# Reading an antibody interface on an Arcobacter dinitrogenase, mutation by mutation

A glutamate on one helix of the target, a dinitrogenase from Arcobacter (possibly a single domain of it), is touched by both chains of the starting antibody Fv. Around it lie more acidic residues and a hydrophobic patch. All structures and outcomes here are computed by a model, and none has been measured.

Target: MIAIPVKSEEENSNLLEEFGKAEYFALINNNKIEILKNEQKDTQEIANWLKDKNVNILISSALKENTFYTLKNNGIKVYCSQENKIKIDEILLKYADGELPILNKLSFLYQKV

Starting design: VH: QVQLVQSGAEVKKPGASVKVSCKASGYTFTFQYIHWVRQAPGQRLEWMGDIYMNKGNTGYNQKFKGRVTITRDTSASTAYMELSSLRSEDTAVYYCARGPGNYIASWGQGTLVTVSS VL: DIVMTQSPLSLPVTPGEPASISCRSRQSLLDSDGNNRLAWYLQKPGQSPQLLIYKASIRASGVPDRFSGSGSGTDFTLKISRVEAEDVGVYYCFQYLQSPVTFGGGTKLEIK

Antibody residues carry HC (heavy chain) or LC (light chain), and residues without a prefix, such as that glutamate, E90, belong to the target. Numbering runs sequentially along each chain. Each round mutates the best design so far and is compared with it.

## Round 1: LC I58→K

LC I58, in CDR-L2, rests against E83. With lysine there, predicted affinity is lower, so the isoleucine stays.

The lysine forms a salt bridge with E83, but LC K55 loses its hydrogen bond to the K85 backbone and HC F29 leaves Y95. A second positive charge at E83 may disturb the lysine already paired with it.

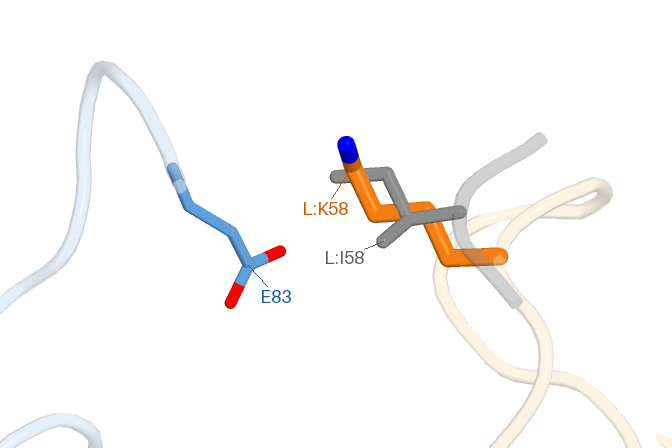
LC I58→K beside E83, with the old side chain gray, the new one orange and target residues blue. Here and below, any dashes link polar atoms that lie close in one sampled model; the discussion ignores those that don't recur across predictions.

## Round 2: LC R37→N

LC R37, in CDR-L1, has no lasting contact with the target. The mutation is predicted to improve binding and is carried forward.

The asparagine makes no steady contact either, but LC D33 gains a hydrogen bond to N14. The effect is probably indirect, with the loop settling differently once the long, charged arginine is gone.

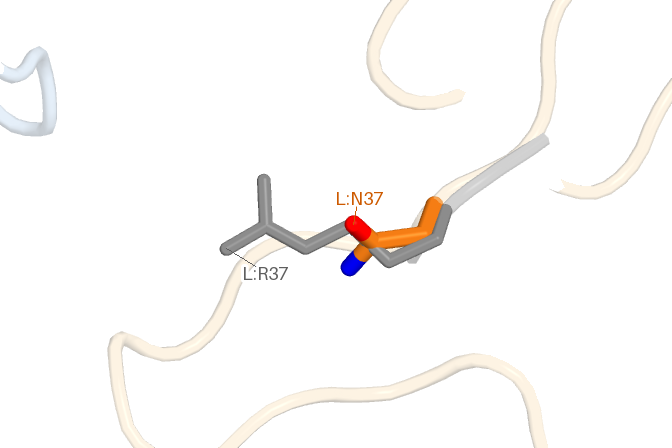
LC R37→N, with no target residue near enough to be drawn.

## Round 3: HC K55→R and LC G34→N

HC K55, in CDR-H2, forms a salt bridge with E11, while LC G34, in CDR-L1, grazes K85. The pair brings a predicted loss and is dropped.

Arginine keeps the bridge, and the asparagine finds no partner. LC D33 trades N14 for a backbone hydrogen bond with K85, and LC N35 loses its bond to the K85 backbone. Replacing a flexible glycine may reshape CDR-L1, though the two mutations cannot be judged separately.

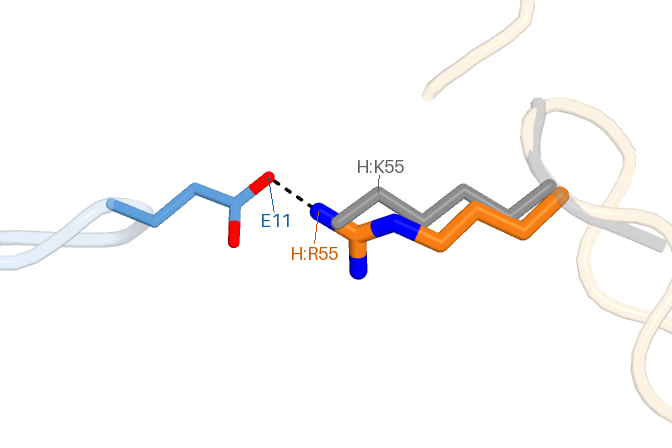
HC K55→R beside E11.

## Round 4: LC K55→R

LC K55, in CDR-L2, bridges E83 and E90 and hydrogen-bonds to the K85 backbone. Predicted affinity is far lower with arginine, and the lysine remains.

Both salt bridges survive, but the backbone bond goes, as do the contacts of LC N35 with K85 and LC D33 with N14. Lysine's compact ammonium tip seems to fit where a broad, flat guanidinium group cannot.

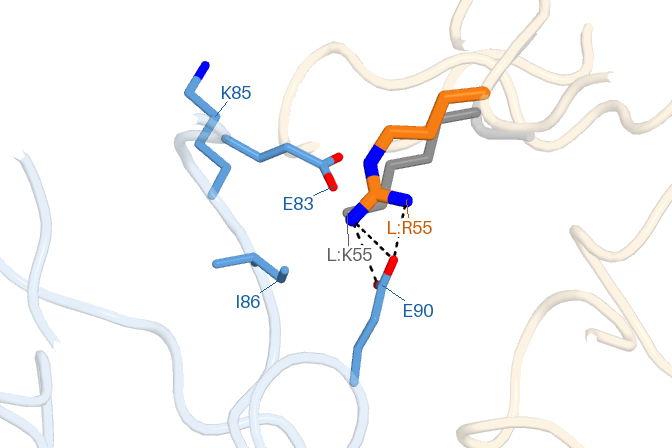
LC K55→R among E83, K85, I86 and E90.

## Round 5: HC R98→P and LC G34→V

HC R98, in CDR-H3, lies against L93 and pairs with D97, and LC G34 brushes K85. This variant is expected to be a much weaker binder and is discarded.

The model cannot place it reliably on the target. Proline removes the charge facing D97, and both substitutions restrict their loop backbones, so either could be responsible.

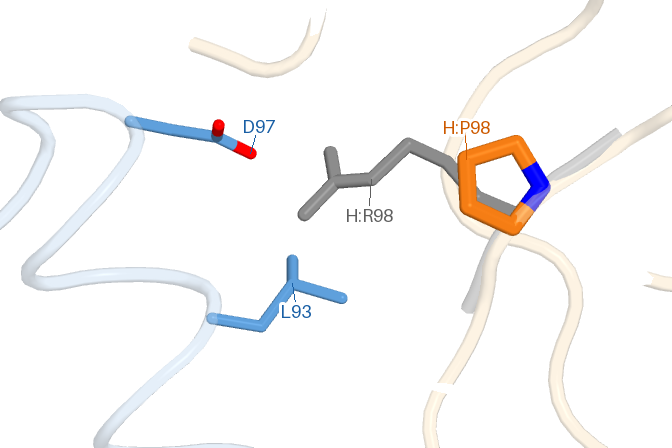
HC R98→P near L93 and D97, overlaid on the earlier design's pose.

## Round 6: HC Y103→Q and LC S61→Y

HC Y103, in CDR-H3, leans on E90 and hydrogen-bonds to it, while LC S61, in CDR-L2, touches E99. Together the mutations give a predicted gain, and both join the best design so far.

Glutamine keeps the bond to E90, the new tyrosine lies against E99, and HC P100 now reaches L93. A slimmer side chain may let CDR-H3 sit closer, or the added ring may cover E99 better. Neither is tested alone.

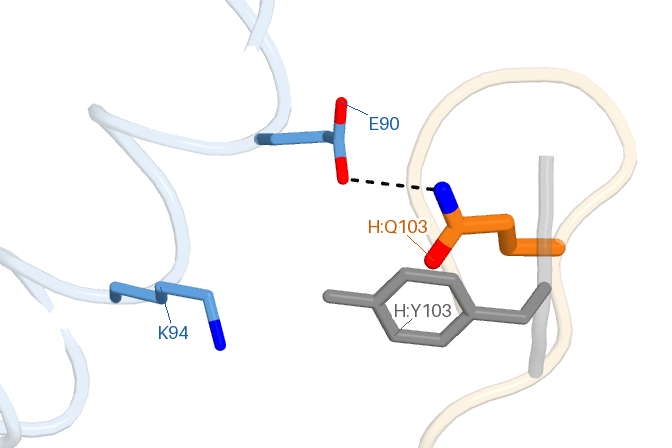
HC Y103→Q beside E90 and K94.

## Round 7: HC T30→V

HC T30, in CDR-H1, touches N31 and makes a backbone hydrogen bond with it. Valine is predicted to impair binding, so threonine is retained.

Valine still touches N31, but the bond disappears, HC Y27 leaves L93, and HC F29 leaves L92 and Y95. The two side chains are similar in shape, which suggests that the hydroxyl helps position the loop.

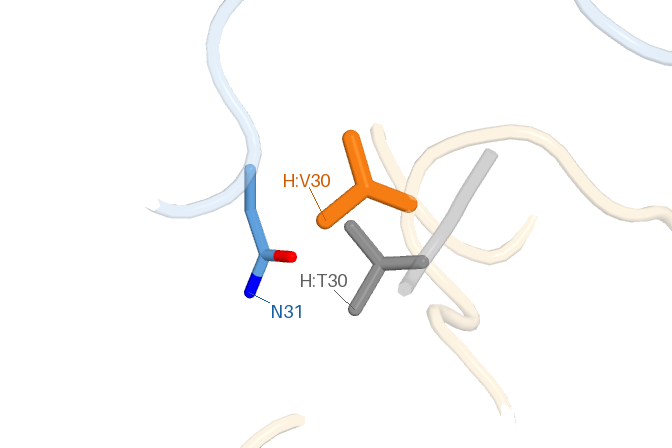
HC T30→V beside N31.

## Round 8: HC F31→E

HC F31, in CDR-H1, nestles among I28, N31, K32, I33 and L92. Glutamate causes a large predicted loss and is not kept.

No dependable binding mode emerges. Although K32 offers a nearby positive charge, the isoleucines and leucine make this patch largely hydrophobic, and burying a carboxylate there is probably costly.

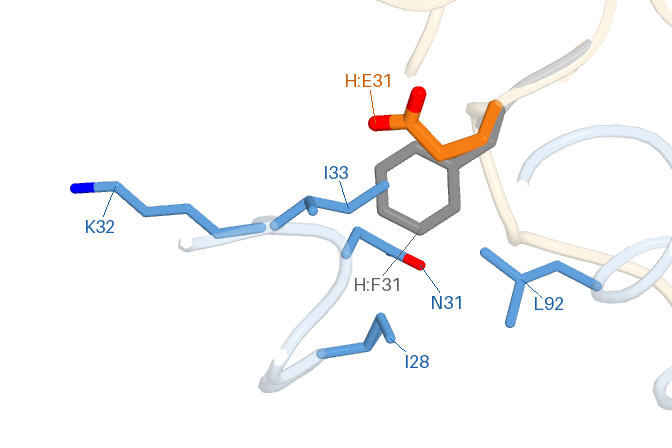
HC F31→E among I28, N31, K32, I33 and L92.

## Round 9: HC F31→D

The same phenylalanine, resting on the patch around I28, I33 and L92, now becomes aspartate. Predicted affinity is far lower, and the phenylalanine stays.

Again the model settles on no clear complex. Both acids give the same result, so the likely problem is exchanging a large nonpolar ring for a negative charge.

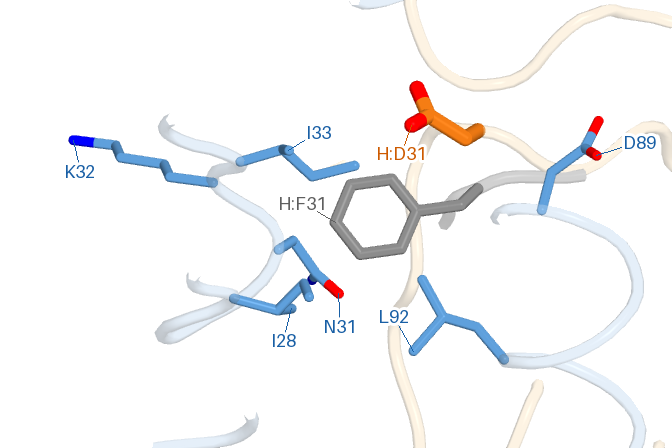
HC F31→D among I28, N31, K32, I33, D89 and L92.

## Round 10: HC R98→K and LC K55→R

HC R98 pairs with D97, and LC K55 links E83, E90 and the K85 backbone. Both swaps preserve charge. They are predicted to impair binding severely and are set aside.

The antibody's position becomes uncertain. LC K55→R already gives a large predicted loss alone in round 4, so this round says little about lysine at HC 98.

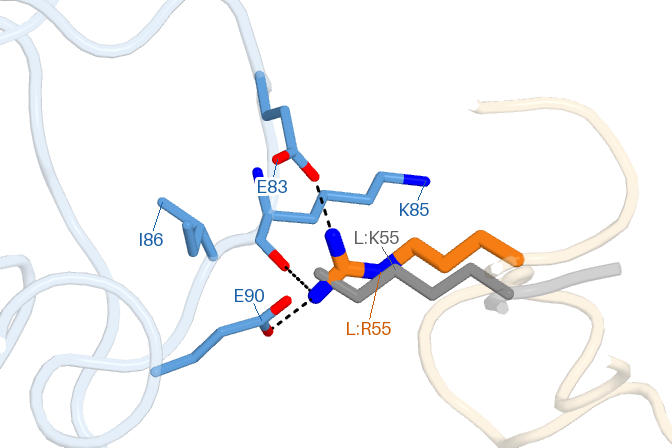
LC K55→R among E83, K85, I86 and E90.

## Round 11: HC T28→Q

HC T28, in CDR-H1, only skims N31. Predicted binding is essentially unchanged, and the mutation is not adopted.

The longer glutamine reaches A96, while HC Y27 slips off L93. One peripheral contact appears to replace another.

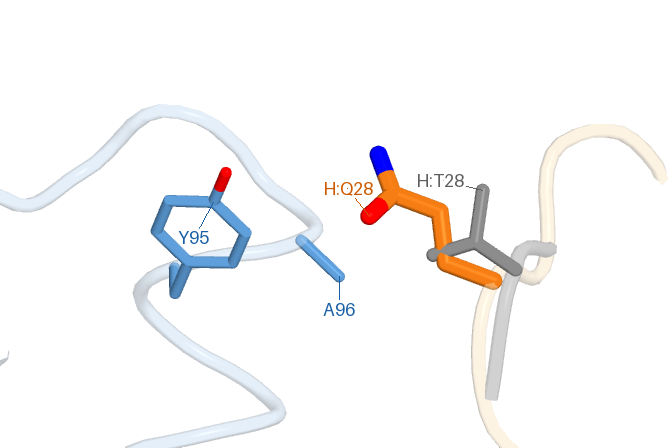
HC T28→Q near Y95 and A96.

## Round 12: HC P100→K and LC Y61→L

HC P100, in CDR-H3, sits against D89, E90 and L93, and LC Y61 lies on E99. The result is a large predicted loss, so neither mutation is kept.

The model finds no convincing placement. Lysine might seem suited to the nearby acids, but it gives up proline's compact, rigid ring. The leucine could also contribute.

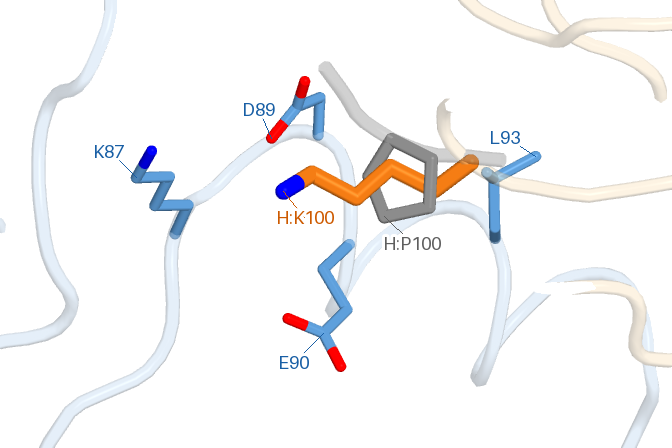
HC P100→K near K87, D89, E90 and L93.

## Round 13: HC P100→R

This time the proline against D89, E90 and L93 is replaced alone. The arginine variant is expected to be a far weaker binder, and proline stays.

Its placement, too, is unresolved. Close fit against the helix, or the loop shape that proline imposes, seems to matter more here than complementary charge.

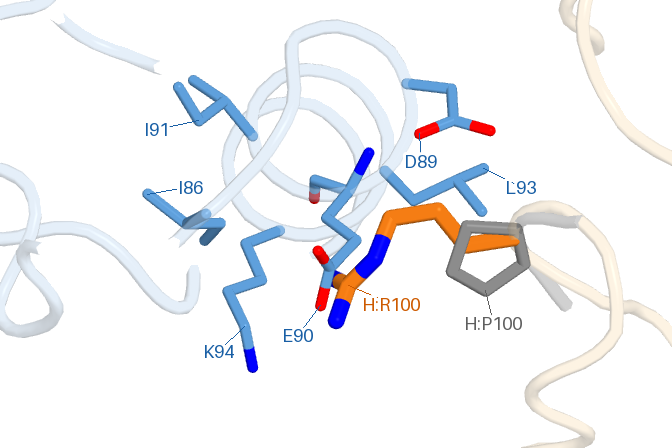
HC P100→R near D89, E90, L93 and K94, overlaid on the earlier design's pose.

## Round 14: HC N54→D and HC G101→R

HC N54, in CDR-H2, hydrogen-bonds to the N31 backbone, and HC G101, in CDR-H3, bonds through its own backbone to D89. Predicted affinity holds about level, and the best design so far is unchanged.

Aspartate, which lacks asparagine's donor group, loses the bond and hardly meets N31. Arginine keeps the backbone bond to D89, while HC Y27 leaves L93 and HC F31 leaves I28. The mutations may each be neutral, or they may offset one another.

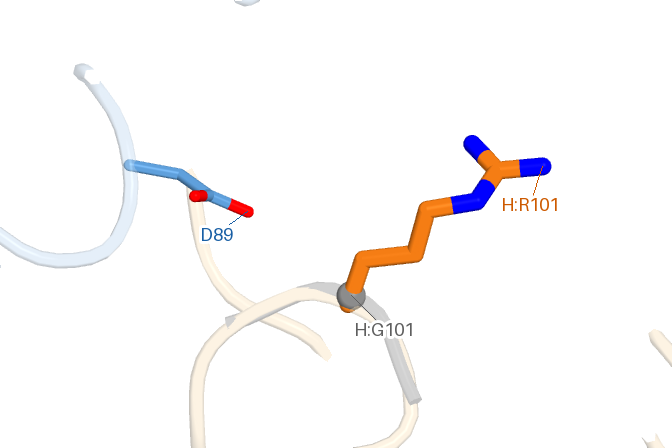
HC G101→R beside D89.

## Round 15: HC K55→R and LC N35→D

HC K55 pairs with E11. LC N35, in CDR-L1, touches K85 and hydrogen-bonds to its backbone. Predicted affinity is much lower, and both mutations are dropped.

No reliable complex is obtained. Arginine can keep the E11 bridge, as in round 3, so suspicion leans toward the aspartate, which cannot donate a hydrogen bond to a backbone carbonyl. Neither mutation is isolated, however.

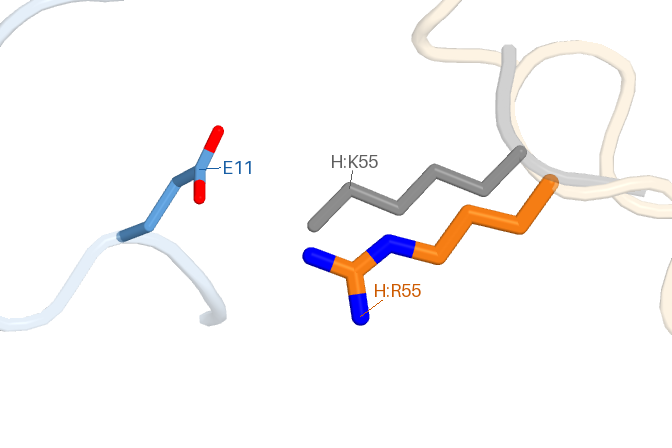
HC K55→R beside E11.

## Round 16: HC M53→F and HC G101→K

HC M53, in CDR-H2, makes no persistent target contact, and HC G101 has its backbone bond to D89. The pair is predicted to improve binding, and both are carried forward.

The phenylalanine has no steady contact either, and lysine preserves the backbone bond. HC F31 gains N30, while HC Y27 leaves L93 and HC F29 leaves L92 and Y95. These contacts do not explain the result. Lysine may suit the acidic surroundings, or phenylalanine may support the neighboring loop.

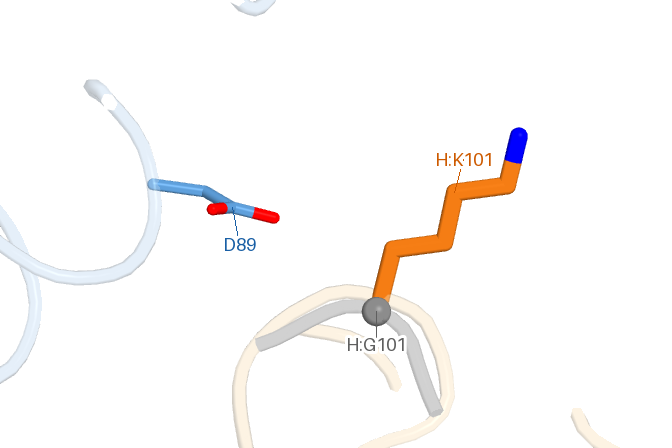
HC G101→K beside D89.

## Round 17: HC Q32→I and HC P100→Y

HC Q32, in CDR-H1, touches L93, and HC P100 rests on D89, E90 and L93. This combination is expected to be a much weaker binder and is not retained.

Both new residues keep those contacts, and tyrosine adds a hydrogen bond to D89, but the antibody shifts. HC F29 gains A96 and HC T30 bonds to N31, while HC F31 moves toward D89 and loses I28, N30 and N31. The bulky tyrosine may lever that phenylalanine off its patch, though the isoleucine could share the blame.

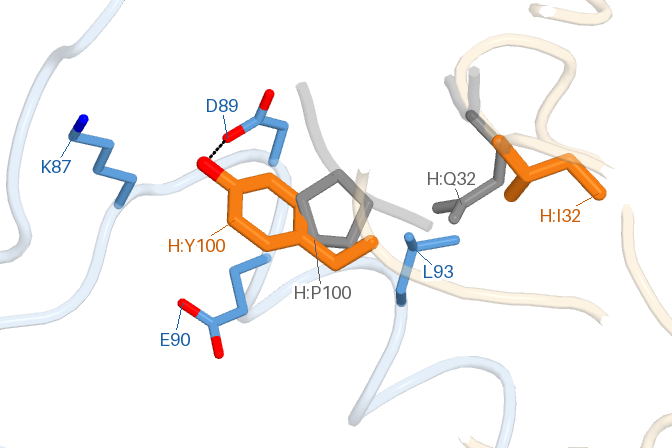
HC Q32→I and HC P100→Y near K87, D89, E90 and L93.

## The resulting design

The best design overall comes from round 16 and carries LC R37→N, LC S61→Y, HC M53→F, HC G101→K and HC Y103→Q. Its interface is modelled with confidence, and its predicted affinity is far higher than that of the starting design.

Final design: VH: QVQLVQSGAEVKKPGASVKVSCKASGYTFTFQYIHWVRQAPGQRLEWMGDIYFNKGNTGYNQKFKGRVTITRDTSASTAYMELSSLRSEDTAVYYCARGPKNQIASWGQGTLVTVSS VL: DIVMTQSPLSLPVTPGEPASISCRSRQSLLDSDGNNNLAWYLQKPGQSPQLLIYKASIRAYGVPDRFSGSGSGTDFTLKISRVEAEDVGVYYCFQYLQSPVTFGGGTKLEIK

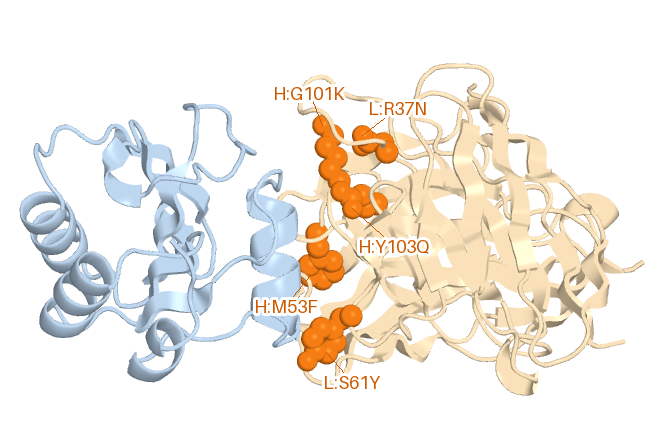
The whole final complex, with the target pale blue, the binder pale orange and the side chains that differ from the start shown as orange spheres.

## What this target wants from a binder

The predictions favor phenylalanine at HC 31 on the patch formed by I28, I33 and L92, compact proline at HC 100 against D89, E90 and L93, and lysine at LC 55 between E83, E90 and the K85 backbone. The favored design also places positive charges at HC 98 for D97 and HC 55 for E11, and an asparagine at LC 35 for the K85 backbone, though these are never varied alone.

Around that core, the predictions prefer threonine at HC 30, isoleucine at LC 58 and asparagine over arginine at LC 37. Glutamine at HC 103 with tyrosine at LC 61, and phenylalanine at HC 53 with lysine at HC 101, are supported only as pairs.

They argue against acids at HC 31, long or bulky residues at HC 100 and arginine at LC 55, and they advise caution in replacing the glycine at LC 34. Even on this acidic surface, a positive charge appears useful only where it fits without displacing existing contacts.